Designing an antibody Fv against Migration and invasion enhancer 1

The starting design is an antibody Fv that rests loops from both its heavy chain (HC) and light chain (LC) on the target, Migration and invasion enhancer 1. Every structure and binding outcome here is a computed prediction, not a measurement.

Target sequence: MTKVDVEYCGVCNYKRKCQELAQTVKSLCPDIDVHCHQGRRGSFEVTINDTLVHSKLQSMAFPDFQDVAQTVKDVDDGKKSPTSVSQQPITDCNLM

Starting design: VH: EVQLVESGGGLVKPGGSLRLSCAASGFTFRNYDMSWVRQTPEKRLEWVATILRVFGEKYFPDSVQGRFTISRDNAKNSLYLQMNSLRAEDTAVYYCARLGDEDTDEDESSWGQGTTVTVSS VL: DIVMTQTPLSLSVTPGQPASISCKSSQSLQRSSGKNRLNWYLQKPGQSPQLLIYLASNRASGVPDRFSGSGSGTDFTLKISRVEAEDVGVYYCLQDIEGPLTFGGGTKVEIK

The predicted pose of the binder on its target:
């Protein structure tokens, strides 16, 4: 069973973002659950089978949720190993 | 010794604006997340804003979202709170604070002396 | 929002006697690492809040060992084994696991 884990910043209120990602993954892969857990401030760190495929701490950006879901599906189908996913545009609302 | 010194409080009418400043010393300011916490006349403590050390991301409770903004100037070791559209319920003592860090076991909390904001007709 | 409920609202304690303050949260404060993101502060008369206990049970620097914190998940306790005059003030718990950060309503401790 493909494992998907997300470390998210609880104090930043990224729980809703993690739930949105989980719904996106579930819509494409009904049997795959995303495990969301609170972690470091500013984080949104996505791992698939213990391989980091996105880091908000490094990129400042959220991942593209559809690309995460497609990557999960391709890994679960045995088509590829986990690889880095594309990112969303960085918005000025989060910048200094 | 860690020191945080707030300034800029005062009396302001509803709908008005104020800018609070906090001068930090005794630590490497750019390495820490910084926060504002206020204490109401009823002695309740309320978190107001946090700005992260990395990328300067900022977070607010719904009660001040869109009205307040937080900023920092790492070259000046200074933290700021811009308060707009002030309401009577914003009346409080405002503290500049370095609240504890992520999952570290270290004691890194420090608070300033506070600056008083009164919003009254 | 995580609601933090402190009891009692006030304590009147004979010097040298123990005191116990409860903080209960509406949701678990425990991260997957097992660490509880619950902190205790003391605000002495005329002062700003000072950290006493971090991560539920660790004493901050300079805090006497008569102060101890315990608890996990949703139920936390601050104990003072022998209350002294310098312990007078208002005690607050704070959770910093989820935004918005929320404090308990405070417990006033006084000497009778």

Numbering is sequential along each chain, and residues without HC or LC belong to the target. The antibody surrounds the target's R41, which forms salt bridges with HC D33 and LC D96. CDR-H2 lies against C12, Y14, L57 and M60, while the light chain meets G10, V11, Q38 and G39. Each design is built on and compared with the baseline, the best design so far.

1. HC L52 rests against R41, HC Y59 touches C12 and hydrogen-bonds to Y14, and HC E102 lies along R40 and R41. Would HC L52D/Y59M/E102F be a gain or a loss for binding? A large predicted loss. The model finds no reliable placement for the antibody, so contacts cannot reveal which substitution is responsible.

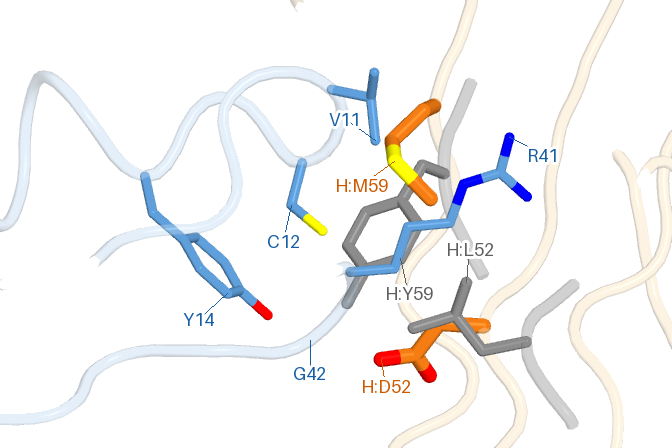
HC Y59M and L52D near V11, C12, Y14 and R41, with old side chains gray, new ones orange and target residues blue. Only one of the repeated predictions is pictured each time, with dashes for its possible hydrogen bonds; a bond that most other predictions lack is treated as absent in the text.

2. HC D33 and LC D96 each pair with the positive charge of R41. How does HC D33Q with LC D96G compare with the baseline? It is predicted to underperform badly, and no convincing complex emerges. Removing both carboxylates probably leaves the arginine's charge poorly compensated.

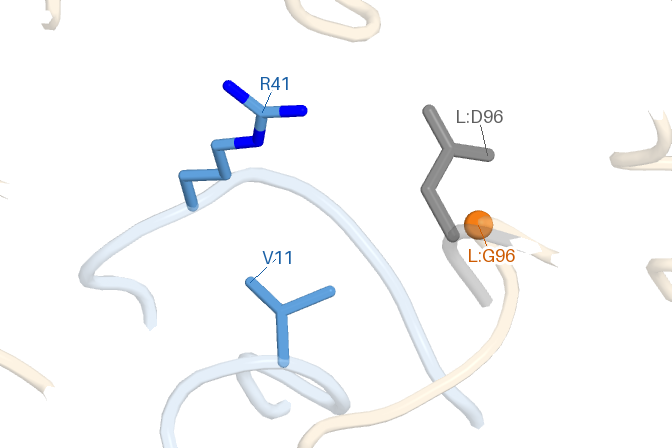
LC D96G beside V11 and R41, with the variant laid onto the earlier design's pose.

3. HC F55 sits on the hydrophobic pair L57 and M60, and LC I97 leans on Q38. Is HC F55W with LC I97R expected to keep, gain or lose binding? It is likely to lose a great deal. With no dependable structure, crowding by the larger ring and an unwelcome new charge are both only guesses.

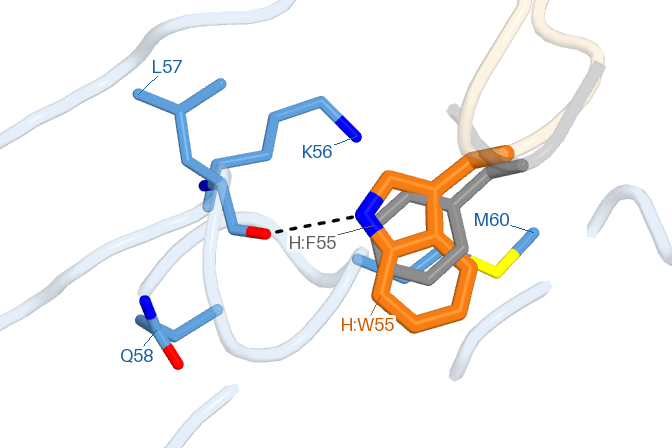
HC F55W beside K56, L57, Q58 and M60.

4. HC Y59 contacts C12 and Y14, the HC G100 backbone hydrogen-bonds to R41, and LC R37 puts a positive charge near that same arginine. Would HC Y59G/G100D with LC R37G hurt the antibody's grip? No, predicted binding holds about steady, and the baseline stays. HC G59 only grazes V11 and C12, HC D100 only grazes R41, and LC G37 has no lasting contact. Relief of charge repulsion and a new salt bridge from HC D62 to R16 may offset the lost bonds.

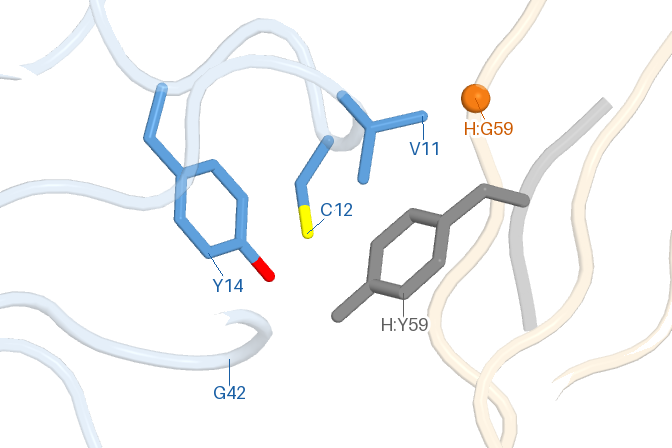
HC Y59G beside V11, C12 and Y14.

5. HC G56 brushes N94, L95 and M96 at the target's tail, while HC G100 bonds to R41. Does the antibody bind better with HC G56N/G100L? No, the prediction is about the same, so neither is adopted here. HC N56 just reaches M96, and HC L100 keeps the bond to R41. That bond uses the backbone, which may be why leucine can stand in for glycine.

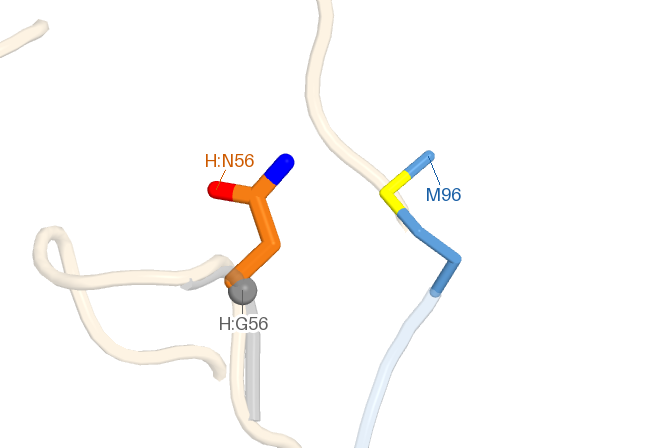
HC G56N beside M96.

6. HC G100 bonds to R41, LC R31 hydrogen-bonds to the G39 backbone, and LC S32 hardly reaches H37. True or false: HC G100L with LC R31L/S32R would favor binding? True, the model predicts, and this becomes the baseline. LC R32 forms a salt bridge with D5 and lies against H37, hydrogen-bonding to it. HC L100 keeps its backbone bond, LC L31 skims Q38, and LC D96 loses its bridge to R41. Arginine's reach and charge at LC position 32 plausibly explain the gain, though that substitution is not tested alone.

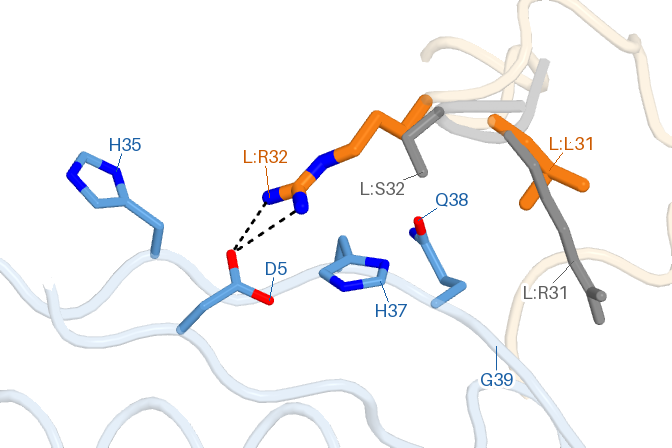
LC S32R and R31L near D5, H37, Q38 and G39.

7. HC E57 hydrogen-bonds to Y14, pairs with K56 and touches L95, while LC G99 bonds backbone to backbone with G10. Would HC E57I with LC G99S be a gain or a loss? A predicted loss. HC I57 settles on C12, and LC S99 keeps the G10 bond while adding contacts with V11 and N13. However, HC Y59 also lets go of Y14. Losing both bonds to Y14 and the K56 bridge may outweigh the new contacts in this setting.

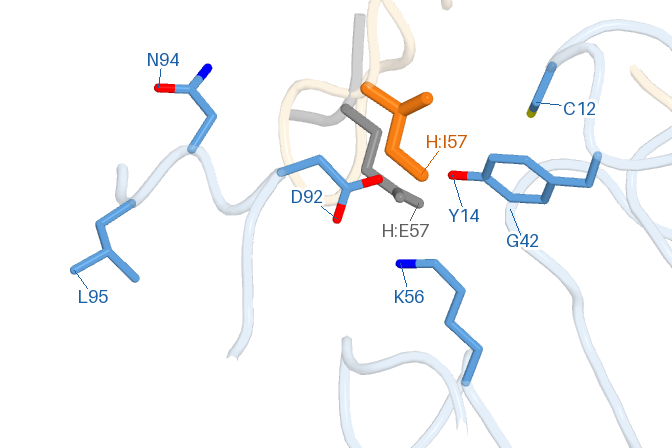
HC E57I among C12, Y14, K56, N94 and L95.

8. HC E57 still engages Y14, K56 and L95, and HC Y59 still holds C12 and Y14. How does HC E57I/Y59N compare with the baseline? It is expected to outperform it, and both substitutions carry forward. Both new side chains rest on C12, HC N59 hydrogen-bonds to the V11 backbone, and the backbones of HC F55 and HC G56 bond to N94. Isoleucine's value seems to depend on its neighbors, and the smaller asparagine may let this loop settle more closely.

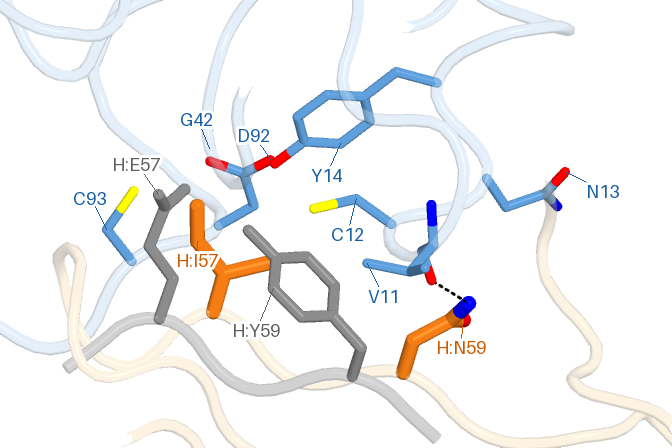
HC E57I/Y59N near V11, C12, N13 and Y14.

9. HC D33 pairs with R41, LC L31 now rests on Q38, and LC G99 bonds to G10. Should HC D33S with LC L31Y/G99A keep, gain or lose binding? It is predicted to lose heavily. HC S33 has no stable partner, although LC Y31 covers Q38 and G39 and LC A99 adds contact with V11. Both CDR-H2 bonds to N94 also disappear. The missing salt bridge is a likely contributor, since design 2 removes it too.

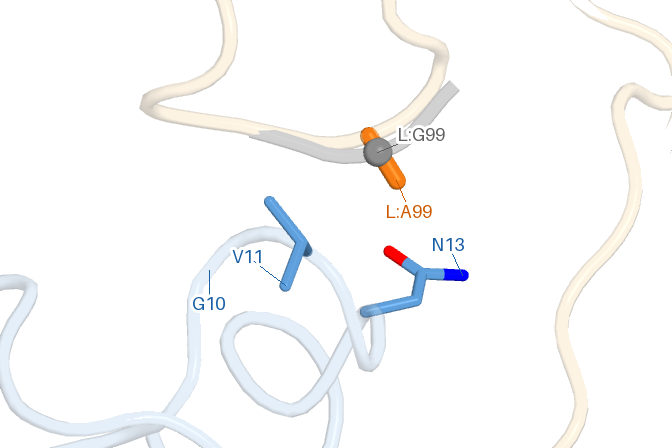
LC G99A beside G10, V11 and N13.

10. HC F55 nestles against L57, M60 and C93 and bonds to the N94 backbone, while LC E98 hydrogen-bonds to Y8 and Q38. Would HC F55M with LC E98V hurt the grip? Yes, predicted binding weakens sharply, with no trustworthy arrangement left to inspect. Methionine lacks the flat ring and valine's side chain cannot hydrogen-bond, so either could matter.

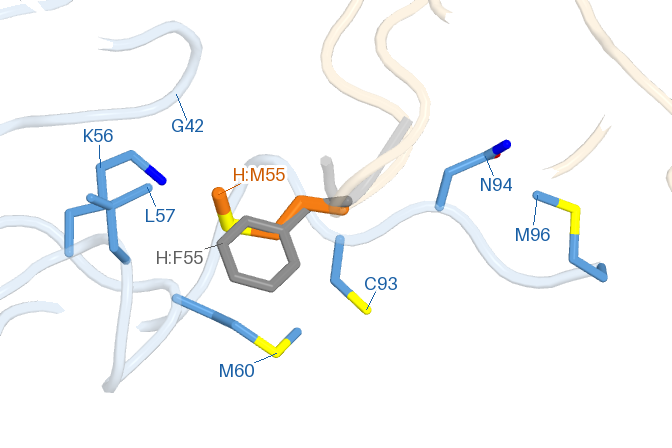
HC F55M near L57, M60, C93 and N94.

11. HC F55 occupies the same hydrophobic patch, HC D101 skims R41, and LC L31 touches Q38. Does the antibody bind better with HC F55T/D101H and LC L31I? No, it is predicted to bind far worse. The antibody shifts, and HC T55 meets D92 instead of the patch. HC H101 stays marginal, LC I31 touches Q38 and G39, and HC R53 brings its positive charge near R41. Threonine may be too small and polar to replace the ring.

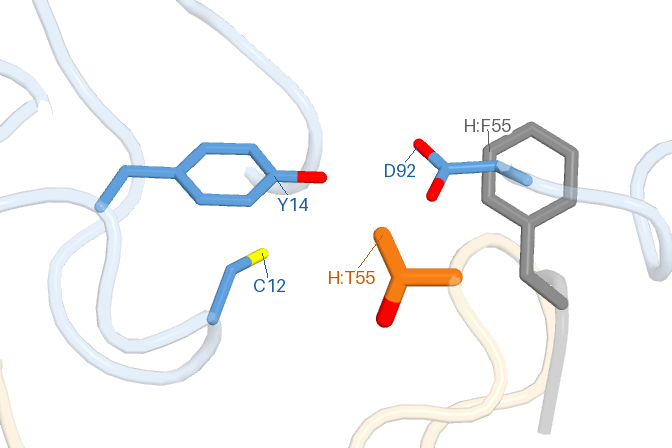
HC F55T near C12, Y14 and D92, with the old binder laid onto the new pose.

12. Two glycines make backbone hydrogen bonds, HC G56 to N94 and LC G99 to G10. True or false: HC G56A with LC G99I would favor binding? False; it is predicted to disfavor binding strongly. HC A56 loses hold of the target, while LC I99 keeps its bond and touches V11 and N13. CDR-H2 also gives up packing against R41, L57 and C12. The added bulk at either site may dislodge that loop, though HC position 56 tolerates asparagine in design 5, where the baseline lacks its N94 bond.

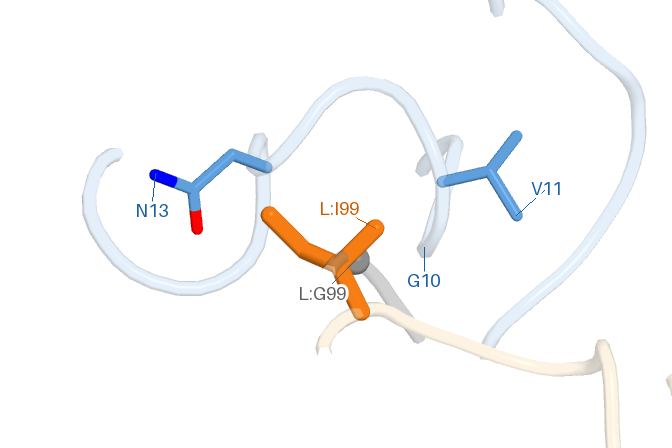
LC G99I beside G10, V11 and N13.

13. HC D101 makes only glancing contact with R41, and LC G99 offers just its backbone bond to G10. Would HC D101P with LC G99S be a gain or a loss? A predicted gain, and the new baseline. The HC P101 backbone hydrogen-bonds to R41, while LC S99 keeps the G10 bond and fits against V11 and N13. Proline may hold CDR-H3 in a shape that presents a carbonyl to the arginine. Serine also appears in the weaker design 7, so its share is uncertain.

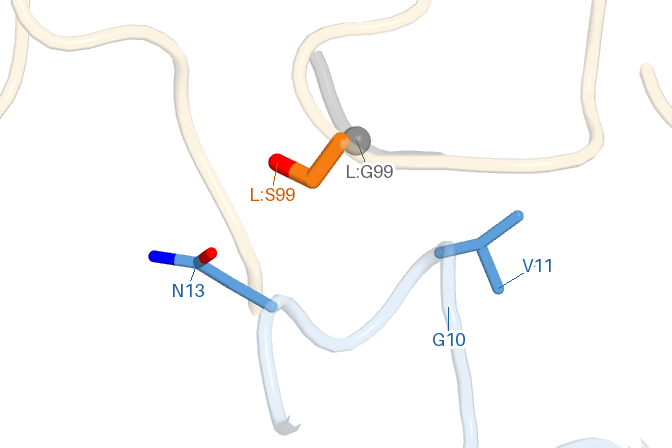
LC G99S beside G10, V11 and N13.

14. HC L100 now presses against R41 as well as bonding to it, and LC D96 lightly touches V11 and R41. How does HC L100N with LC D96N compare with the baseline? It is predicted to fall far short. HC N100 loses the bond and scarcely meets R41, and LC N96 only brushes V11. HC L52 also leaves R41 as HC R53 approaches it. Less packing and one fewer nearby negative charge may together unsettle the arginine's pocket.

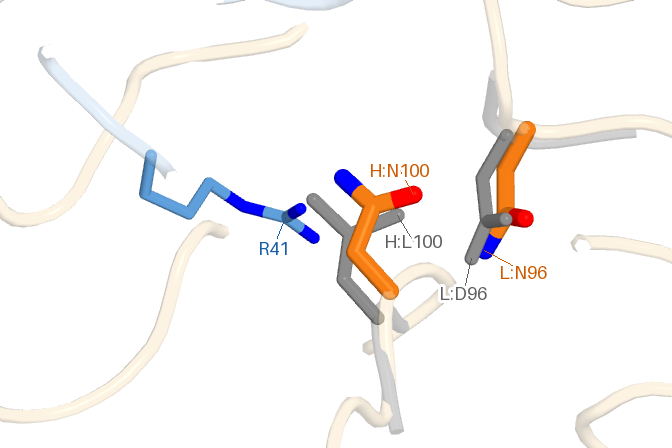
HC L100N and LC D96N around R41.

15. HC E102 forms a salt bridge with R41, LC R32 engages D5 and H37, and LC R37 remains near the like charge of R41. Is HC E102A with LC R32H/R37M expected to keep, gain or lose binding? It is likely to lose binding. HC A102 hardly reaches R41, LC H32 retains only packing on H37, and LC M37 has no consistent contact. Two lost salt bridges probably cost more than removing the repulsion returns.

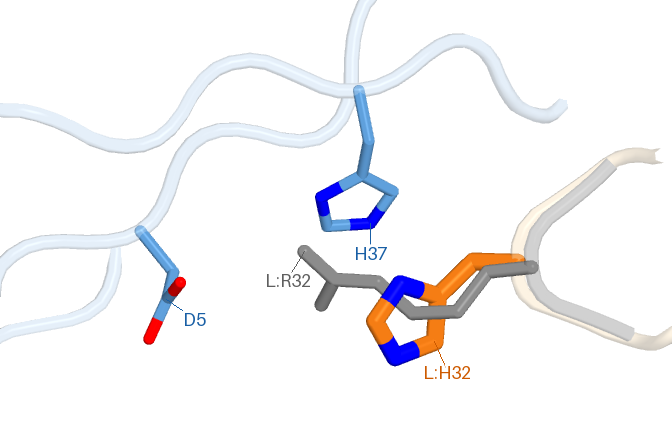
LC R32H beside D5 and H37.

Design 13 is the best overall, carrying HC E57I/Y59N/G100L/D101P and LC R31L/S32R/G99S. Its interface is modeled with confidence, and it is predicted to bind far better than the starting design.

Final design: VH: EVQLVESGGGLVKPGGSLRLSCAASGFTFRNYDMSWVRQTPEKRLEWVATILRVFGIKNFPDSVQGRFTISRDNAKNSLYLQMNSLRAEDTAVYYCARLLPEDTDEDESSWGQGTTVTVSS VL: DIVMTQTPLSLSVTPGQPASISCKSSQSLQLRSGKNRLNWYLQKPGQSPQLLIYLASNRASGVPDRFSGSGSGTDFTLKISRVEAEDVGVYYCLQDIESPLTFGGGTKVEIK

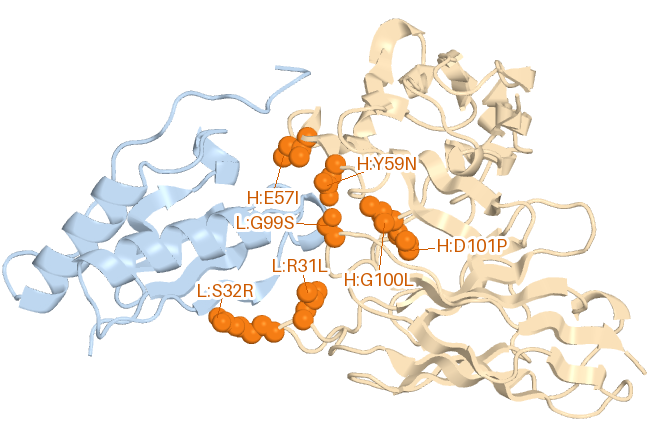
The final complex, with the target pale blue, the antibody pale orange and side chains that differ from the start as orange spheres.

What does this target want from a binder? The predictions favor enclosing R41 with acidic side chains at HC 33 and HC 102, hydrophobic ones at HC 52 and HC 100, and backbone hydrogen bonds from HC L100 and HC P101. They favor phenylalanine at HC 55 against L57, M60 and C93, with HC G56 bonding to N94 and the pair HC I57 and HC N59 over C12. On the light chain, they favor a long positive side chain at LC 32 for D5 and H37, glutamate at LC 98 for Y8 and Q38, and a small residue at LC 99 beside G10.

They disfavor designs that strip acids from around R41, replace HC F55, or add bulk at HC 56 and LC 99 together. Every design changes several residues at once, so these preferences are firmest for the combinations tried.